Substitutions in a minibinder against an Actinomycetes PH domain-containing protein

The target is a PH domain-containing protein from Actinomycetes; the sequence used may be one domain of it. The site consists of exposed strands and neighbouring loops, mixing charged and hydrophobic side chains. The binder has 85 residues. Nothing here was assayed: all structures and effects on binding are model predictions.

Target sequence: MADTSTTDHQGWVEGLDRLTKDREGQDVTIEVLDRSFGDQREVERLPFAYTSYDPKDDVVIVAVGGSSSSHPVVLRHLVPHPSEVDIDPAAGAFRVVEQDGTTTIVSFFPRSGG

Starting binder: MARDYRVTVRFYDARTGELIREREAIVTADARRPEYAYELRPRPGNPAGLEIVITLDGESARVPKRFRDRSGRPIEIRVETRELR

Co-folded model of the target and the binder:
């Protein structure tokens, strides 16, 4: 959840923009935790591009790829109508909860020395 | 030239036809190179995981057409890909 936001939407925009800047150059894993379907790994340690909240469309976007010839495709994972966005800078992760409880976890991993 | 595609994954109750869940992604890829940087795949040792292969030329995505959720409900998956302008 946003730390000090008086409105969830503005806090989400600012928090995810900051996270994008802080995690530039890292890799991400995206997992979707669904009460019925279980843990679904959508992305495993691919180059992080950006994450943002689009208030017009009410969607959290997590973008990966497009950083090199080995990952030329850009994938934008969409989490619609989030009820909660929690950023954990210490754990290197953030969590987005949808209204039905489906939870998307985005985890960051430093790129090693090559 | 690279183009944007909206990929929609829909999960249906196979008995009732009811839409249970919908997930979306936007993929930016060269239409003449059906290389995909992103796949939803079963994790080794996790049978509840999913595999989606995105095909730019309309070839069917490779997903389990049916599986059972945690409560035993039969699930049917359909994938739609639509080019965005």
């Amino acid at each position: 959840m946003a730390d000090t936001s008086t409105t969830d939407h503005q806090g989400w925009v600012e928090g995810l923009d900051r996270l994008t800047k802080d995690r530039e150059g890292q890799d991400v894993t995206i997992e979707v935790l669904d009460r019925s379907f279980g843990d679904q790994r959508e992305v495993e340690r691919l180059p992080f591009a950006y994450t943002s909240y689009d208030p017009k469309d009410d969607v959290v976007i997590v973008a990966v790829g497009g950083s090199s010839s080995s990952h030329p495709v850009v994938l934008r994972h969409l989490v619609p109508h989030p009820s909660e966005v929690d950023i954990d800078p210490a754990a290197g992760a953030f969590r987005v909860v949808e209204q039905d409880g489906t939870t998307t976890i985005v985890s960051f991993f430093p790129r090693s020395g090559g | 030239m690279a183009r944007d595609y909206r990929v929609t994954v829909r999960f249906y109750d196979a008995r009732t036809g009811e839409l249970i869940r919908e997930r979306e992604a936007i993929v930016t890829a060269d239409a003449r190179r059906p290389e995909y940087a992103y796949e939803l795949r079963p994790r080794p040792g996790n049978p509840a995981g999913l595999e989606i292969v995105i095909t730019l030329d309309g070839e069917s995505a490779r997903v389990p057409k049916r599986f059972r959720d945690r409560s035993g409900r039969p699930i049917e998956i359909r994938v739609e890909t639509r080019e965005l302008r």

At the start, binder strand 2 pairs with the target backbone at V74 and R76, several binder side chains surround target F37, and salt bridges reach target E31, D34, D39 and R76. Each variant is made from and compared with the parent, the best design so far. Substitutions always refer to the binder.

1. R21Y replaces a strand 2 arginine that forms a salt bridge with target D34 and lies against F37. The predicted effect on affinity is detrimental. The variant cannot be placed reliably on the target. Tyrosine could plausibly cover an aromatic ring, but lacks the charge to pair with aspartate, which probably explains the loss.

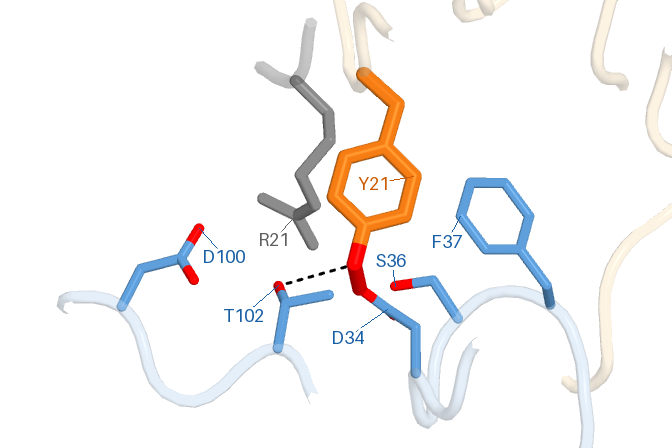
Close-up of R21Y with target D34, S36, F37, D100 and T102, showing the old side chain in gray, the new one in orange and target residues in blue. Dashes in these pictures mark polar contacts in a single prediction; only those that persist from model to model count as bonds in the text.

2. E39A shortens a strand 3 glutamate that has no consistent target contact. The computed binding call is a gain, and this variant becomes the parent. A39 only grazes target R41 and E42, but the binder shifts, and its R21, D30 and R32 gain hydrogen bonds to target S36, H71 and S70, respectively. Removing an unpaired charge near target E42 may permit the closer fit.

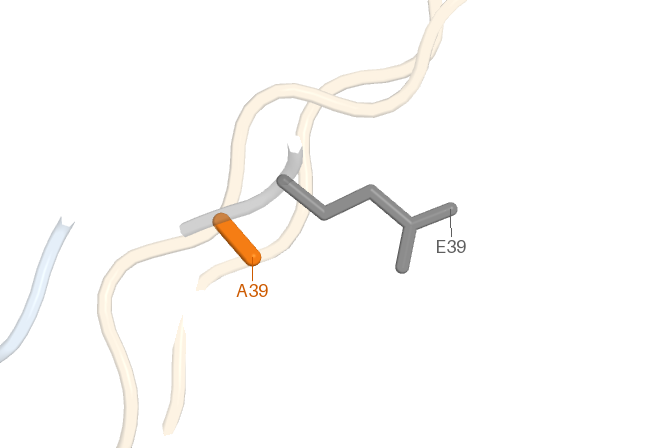
Close-up of E39A, with no target residue near enough to draw.

3. R6V, R21Y and R41Q remove three arginines. R6, in strand 1, brushes target L78; R21 now pairs with both target D34 and D100; binder R41, in strand 3, makes a backbone hydrogen bond with target R41. With these changes, the binder is predicted to bind much worse. No dependable pose emerges. R21Y, already unfavorable alone, is a likely contributor.

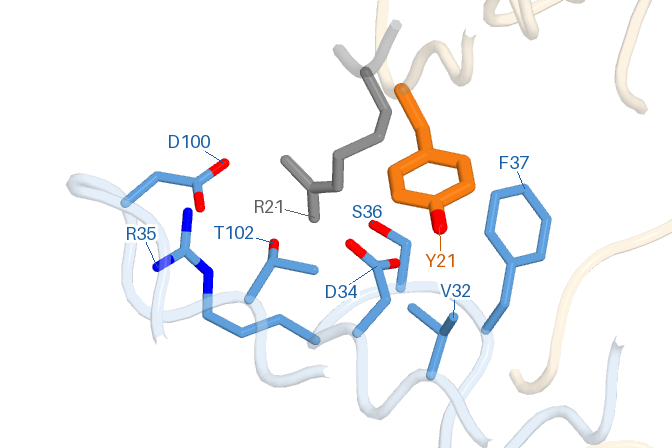
Close-up of R21Y with target V32, D34, R35, S36, F37, D100 and T102.

4. D4E, R23I and L40V alter strands 1, 2 and 3. D4 and R23 form salt bridges with target R76 and D34, respectively, and L40 rests against target Q40. The expected effect on affinity is strongly detrimental. The binder's placement becomes uncertain. Isoleucine cannot replace the charge of R23, though the other substitutions may share responsibility.

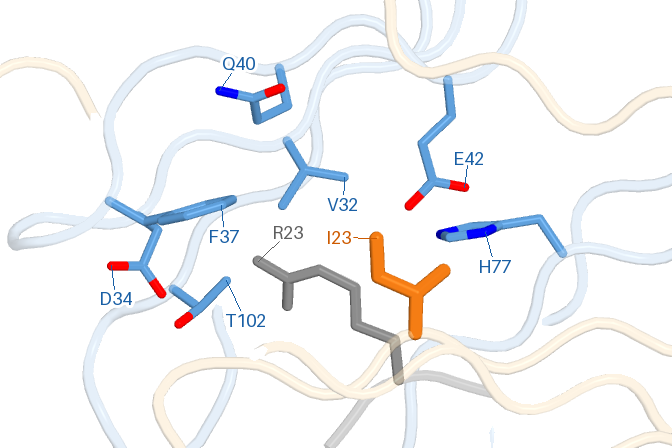
Close-up of R23I with target V32, D34, F37, Q40, E42, H77 and T102.

5. R32S, A39E and R41V change a loop arginine that hydrogen-bonds to target S70 and H71, the alanine near target E42, and the residue backbone-paired with target R41. The modelled call is a loss. None of the new residues holds a contact, the binder shifts, and its R21 loses target S36 and D100. Restoring E39 plausibly undoes the earlier gain, but is not isolated here.

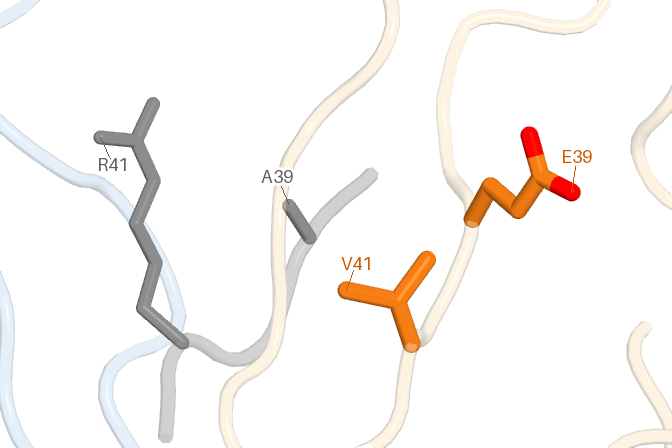
Close-up of R41V and A39E, with the old binder laid onto the new pose and no target residue near enough to draw.

6. D4E, R21N and D69L affect the salt bridge to target R76, the arginine bridging target D34 and D100, and a loop aspartate lying against target S36 and F37. This binder is expected to bind far more weakly. The model finds no trustworthy arrangement. Asparagine lacks arginine's reach and charge, which may account for part of the loss.

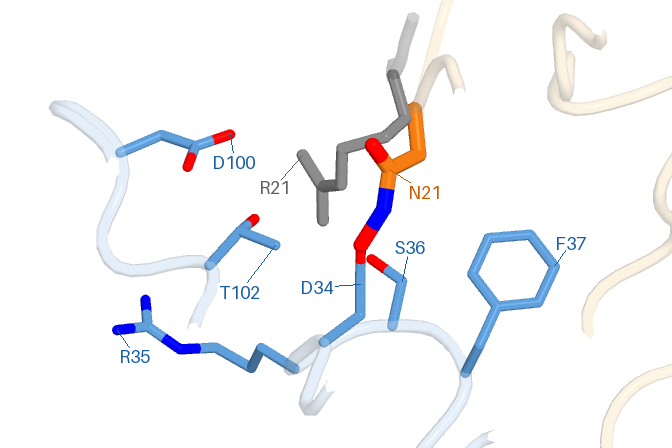
Close-up of R21N with target D34, R35, S36, F37, D100 and T102.

7. R32P, Y36R and R43L replace the hydrogen-bond donor to target S70 and H71, a strand 3 tyrosine skimming target L75, and a loop arginine paired with target D39 but close to positively charged target R41. The predicted effect is detrimental. P32 and R36 make no lasting contact, whereas L43 lies against target E31, D39, Q40 and R41 and bonds to the D39 backbone. Since leucine appears well accommodated, the cost may lie at 32 or 36.

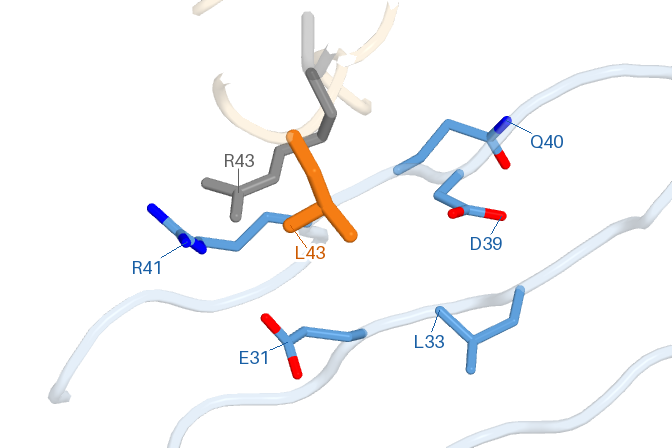
Close-up of R43L with target E31, L33, D39, Q40 and R41.

8. E24Q, R32A and R70L change a strand 2 glutamate backbone-paired with target L78, the arginine reaching target S70 and H71, and a loop arginine that bonds to the target S36 backbone and covers S36, F37 and G38. The computed call is essentially no change, so the parent stays. Q24 and L70 keep their backbone bonds, and L70 covers the same residues. A32 loses contact, suggesting that the R32 hydrogen bonds matter little.

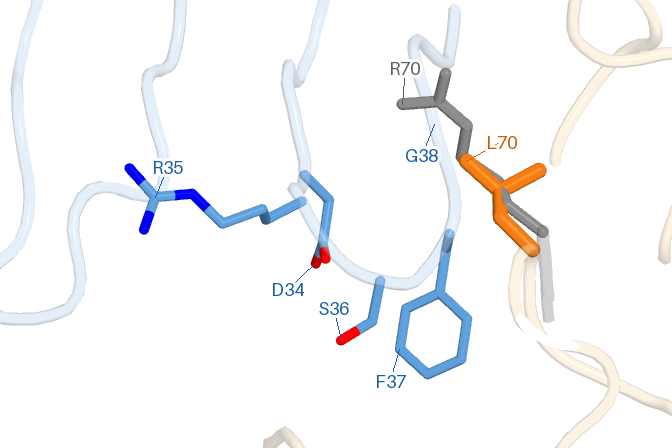
Close-up of R70L with target D34, R35, S36, F37 and G38.

9. R32Y, R41Y and R73Y put tyrosine in place of arginines that touch target S70 and H71, target R41 and, lightly, target S36. The binder is predicted to bind worse. Y32 and Y73 find no stable partner, Y41 loses the backbone bond, and binder R21 and D69 release target S36. The rings appear to add bulk without useful packing.

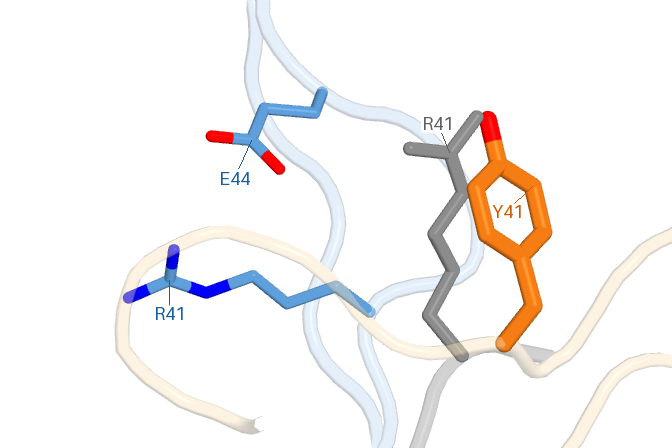
Close-up of R41Y with target R41 and E44.

10. D4A, R6W and R41N alter the salt bridge to target R76, the light contact with target L78 and the residue paired with target R41. The modelled effect on affinity is strongly detrimental. W6 meets L78 more fully and N41 keeps the backbone bond, but A4 scarcely reaches R76, and hydrogen bonds to target S36 and S70 disappear. The missing salt bridge is a plausible, unisolated cause.

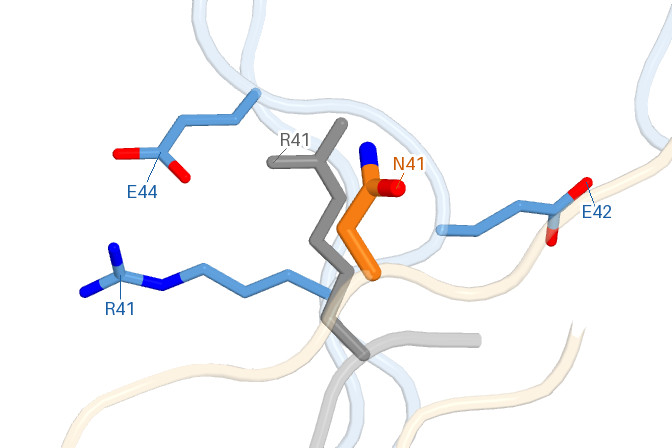
Close-up of R41N with target R41, E42 and E44.

11. F11I and I75F swap the side chains of strand 1 and strand 6 residues flanking target F37, while D30S shortens a strand 2 aspartate hydrogen-bonded to target H71. The predicted call is a loss. I11 and F75 still meet F37, but S30 disengages, and binder R21 and R32 lose hydrogen bonds. Either the weakened H71 contact or an altered fit around F37 could be responsible.

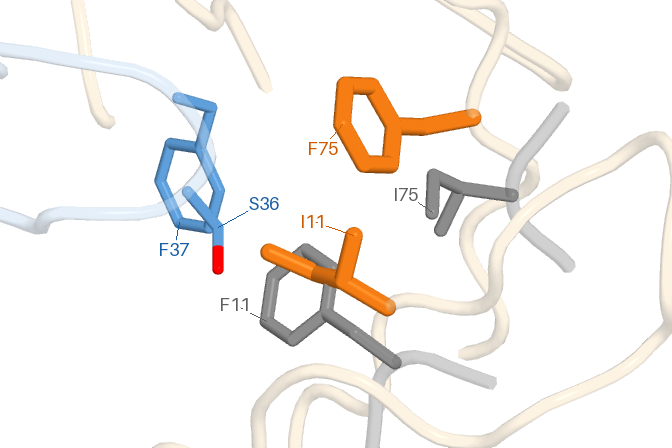
Close-up of F11I and I75F with target S36 and F37.

12. R43A, A48V and R70L change loop residues: the arginine between target D39 and R41, an alanine without a regular contact, and the arginine covering target S36 to G38. The binder is expected to bind better, and all three substitutions enter the parent. A43 trades the salt bridge for a backbone bond with D39, V48 and binder L50 meet target F37, and L70 retains S36. Fuller burial of F37 and relief of repulsion from target R41 may both help.

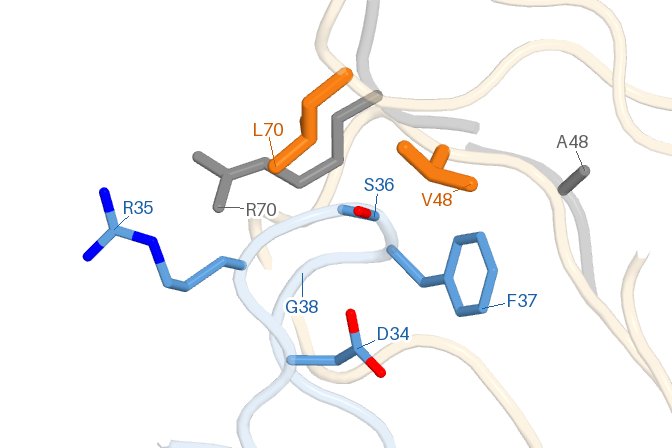
Close-up of R70L and A48V with target D34, R35, S36, F37 and G38.

13. D30T, L40N and V48S introduce small polar side chains where the parent brushes target H71, lies along target Q40 and E42, and touches target F37. The computed effect is detrimental. T30 and S48 make no persistent contact, and N40 only skims target R41. The binder shifts, losing backbone bonds to target D39 and R41 and the salt bridge to D100. Nonpolar packing at 40 and 48 probably helps hold this edge in register.

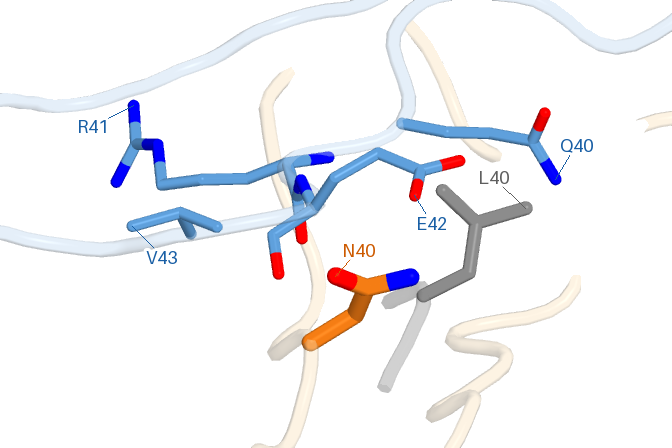
Close-up of L40N with target Q40, R41, E42 and V43.

14. A25I, A37V and A43L enlarge three alanines. A25, in strand 2, lightly touches target E42, L75, R76 and L78; A37, in strand 3, has no regular partner; A43 bonds to the target D39 backbone. The modelled call is a gain, and this variant becomes the parent. I25 settles against L75, while V37 remains out of contact. L43 keeps its bond and spreads over target E31 and D39 to R41, and binder V48 gains a backbone hydrogen bond to target Q40. Better filling of the interface likely outweighs the F37 contacts lost by binder L50 and I75.

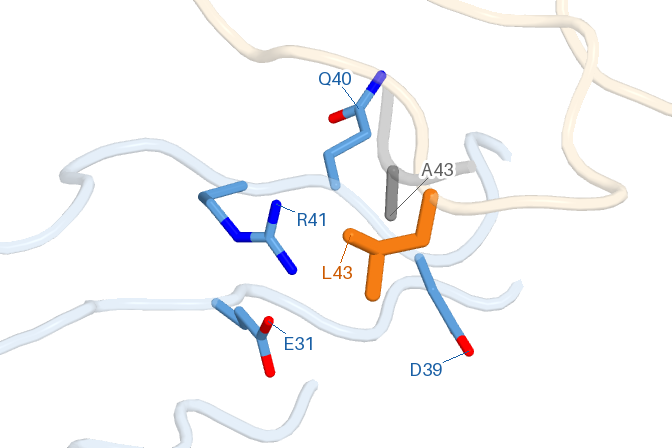
Close-up of A43L with target E31, D39, Q40 and R41.

15. D4E, R41E and L70A alter the partner of target R76, the residue backbone-paired with target R41, and the leucine covering target S36 to G38. The binder is predicted to bind much worse. E4 keeps its salt bridge, and E41 exchanges the backbone bond for a salt bridge with target R41. A70 retains only its backbone bond, and binder N46 releases target F37 and G38. Charge pairing apparently cannot offset the lost backbone bonds and packing.

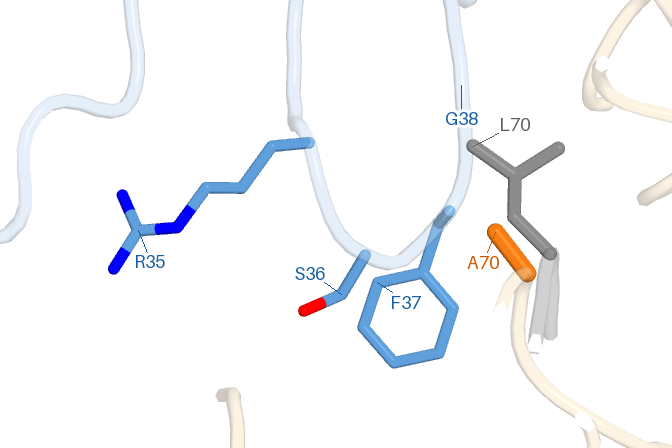
Close-up of L70A with target R35, S36, F37 and G38.

16. L70W enlarges the loop leucine that covers target S36, F37 and G38. The expected effect on affinity is strongly detrimental. W70 preserves the backbone bond to S36 but loses the packing. Arginine and leucine both lie against this loop, so the broad, rigid indole probably has the wrong shape for it.

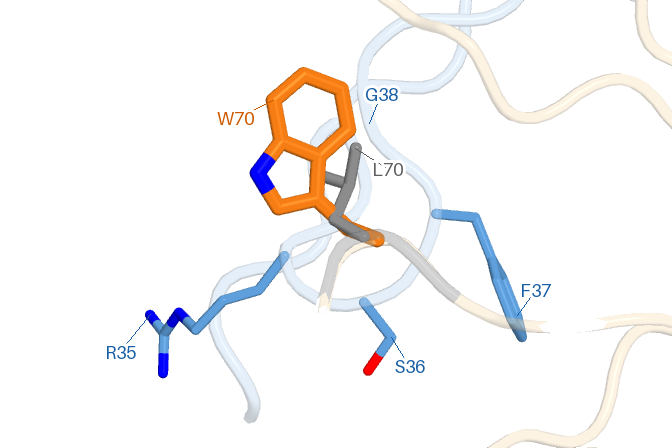
Close-up of L70W with target R35, S36, F37 and G38.

17. E24D, R41N and V48L change the residues backbone-paired with target L78 and R41, and the valine touching target F37 and Q40. The computed call is a loss. All three retain their contacts, so these do not explain the result. Elsewhere, binder R21, L40 and L70 lose target S36, E42 and G38, respectively, hinting at a subtly poorer fit.

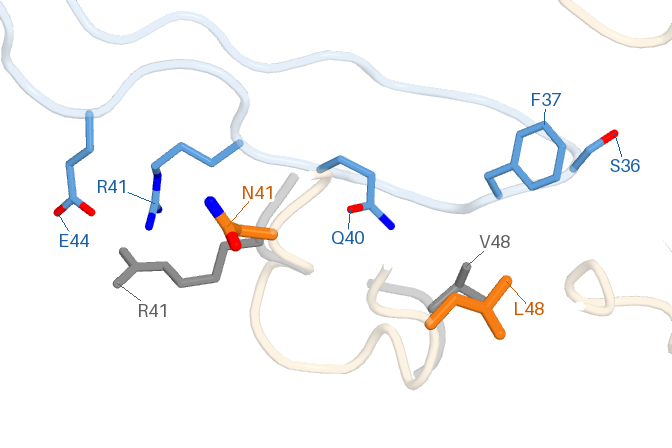
Close-up of R41N and V48L with target S36, F37, Q40, R41 and E44.

18. D69L replaces the loop aspartate lying against target S36 and F37. The binder is predicted to bind far worse. L69 touches only F37, and binder L43 and N46 lose hydrogen bonds to the backbone of target D39 and F37. Aspartate often stabilizes turns, and may here organize the binder's loops in a way leucine cannot.

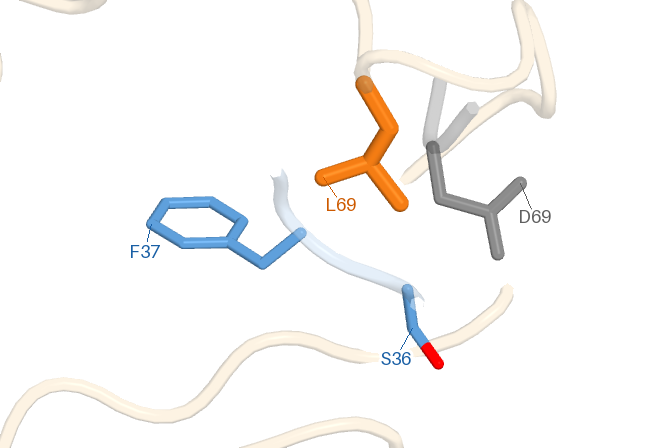
Close-up of D69L with target S36 and F37.

The best design is variant 14, which carries A25I, A37V, E39A, R43L, A48V and R70L. It is predicted to bind far better than the start, with a confidently modelled interface.

Final binder: MARDYRVTVRFYDARTGELIREREIIVTADARRPEYVYALRPLPGNPVGLEIVITLDGESARVPKRFRDLSGRPIEIRVETRELR

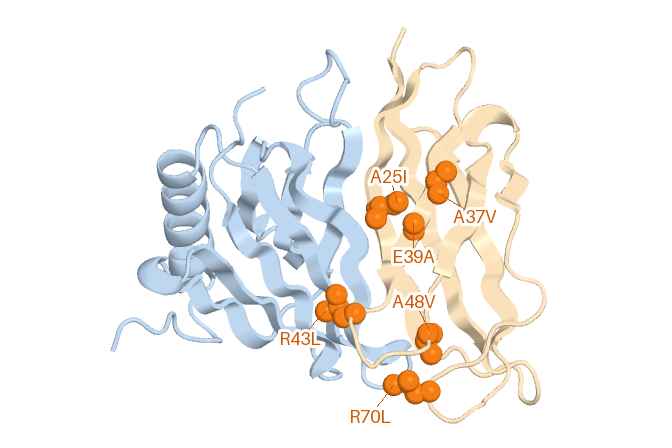
The whole final complex, with the target in pale blue, the binder in pale orange and side chains that differ from the start as orange spheres.

The predictions favor a binder that pairs with exposed target backbone on two fronts: binder 24, 26 and 28 against target L78, R76 and V74, and binder 41, 43, 46, 48 and 70 along target S36 to R41. Nonpolar side chains support this framework, with binder F11, V48, F67 and L70 around target F37, I25 against target L75, and L40 and L43 along target D39 to E42. Most of these preferences come from combined substitutions and remain tentative individually.

The favored charges are arginine at binder 21, facing target D34 and D100, and, on less direct evidence, arginine at 23 for target D34 and aspartate at 4 for target R76. Position 69 prefers aspartate to leucine, and position 39 alanine to glutamate. The predictions argue against losing the charge at 21, placing tryptophan or possibly alanine at 70, and making 40 and 48 polar. Every variant that replaces binder R41 also fares worse, although none tests it alone.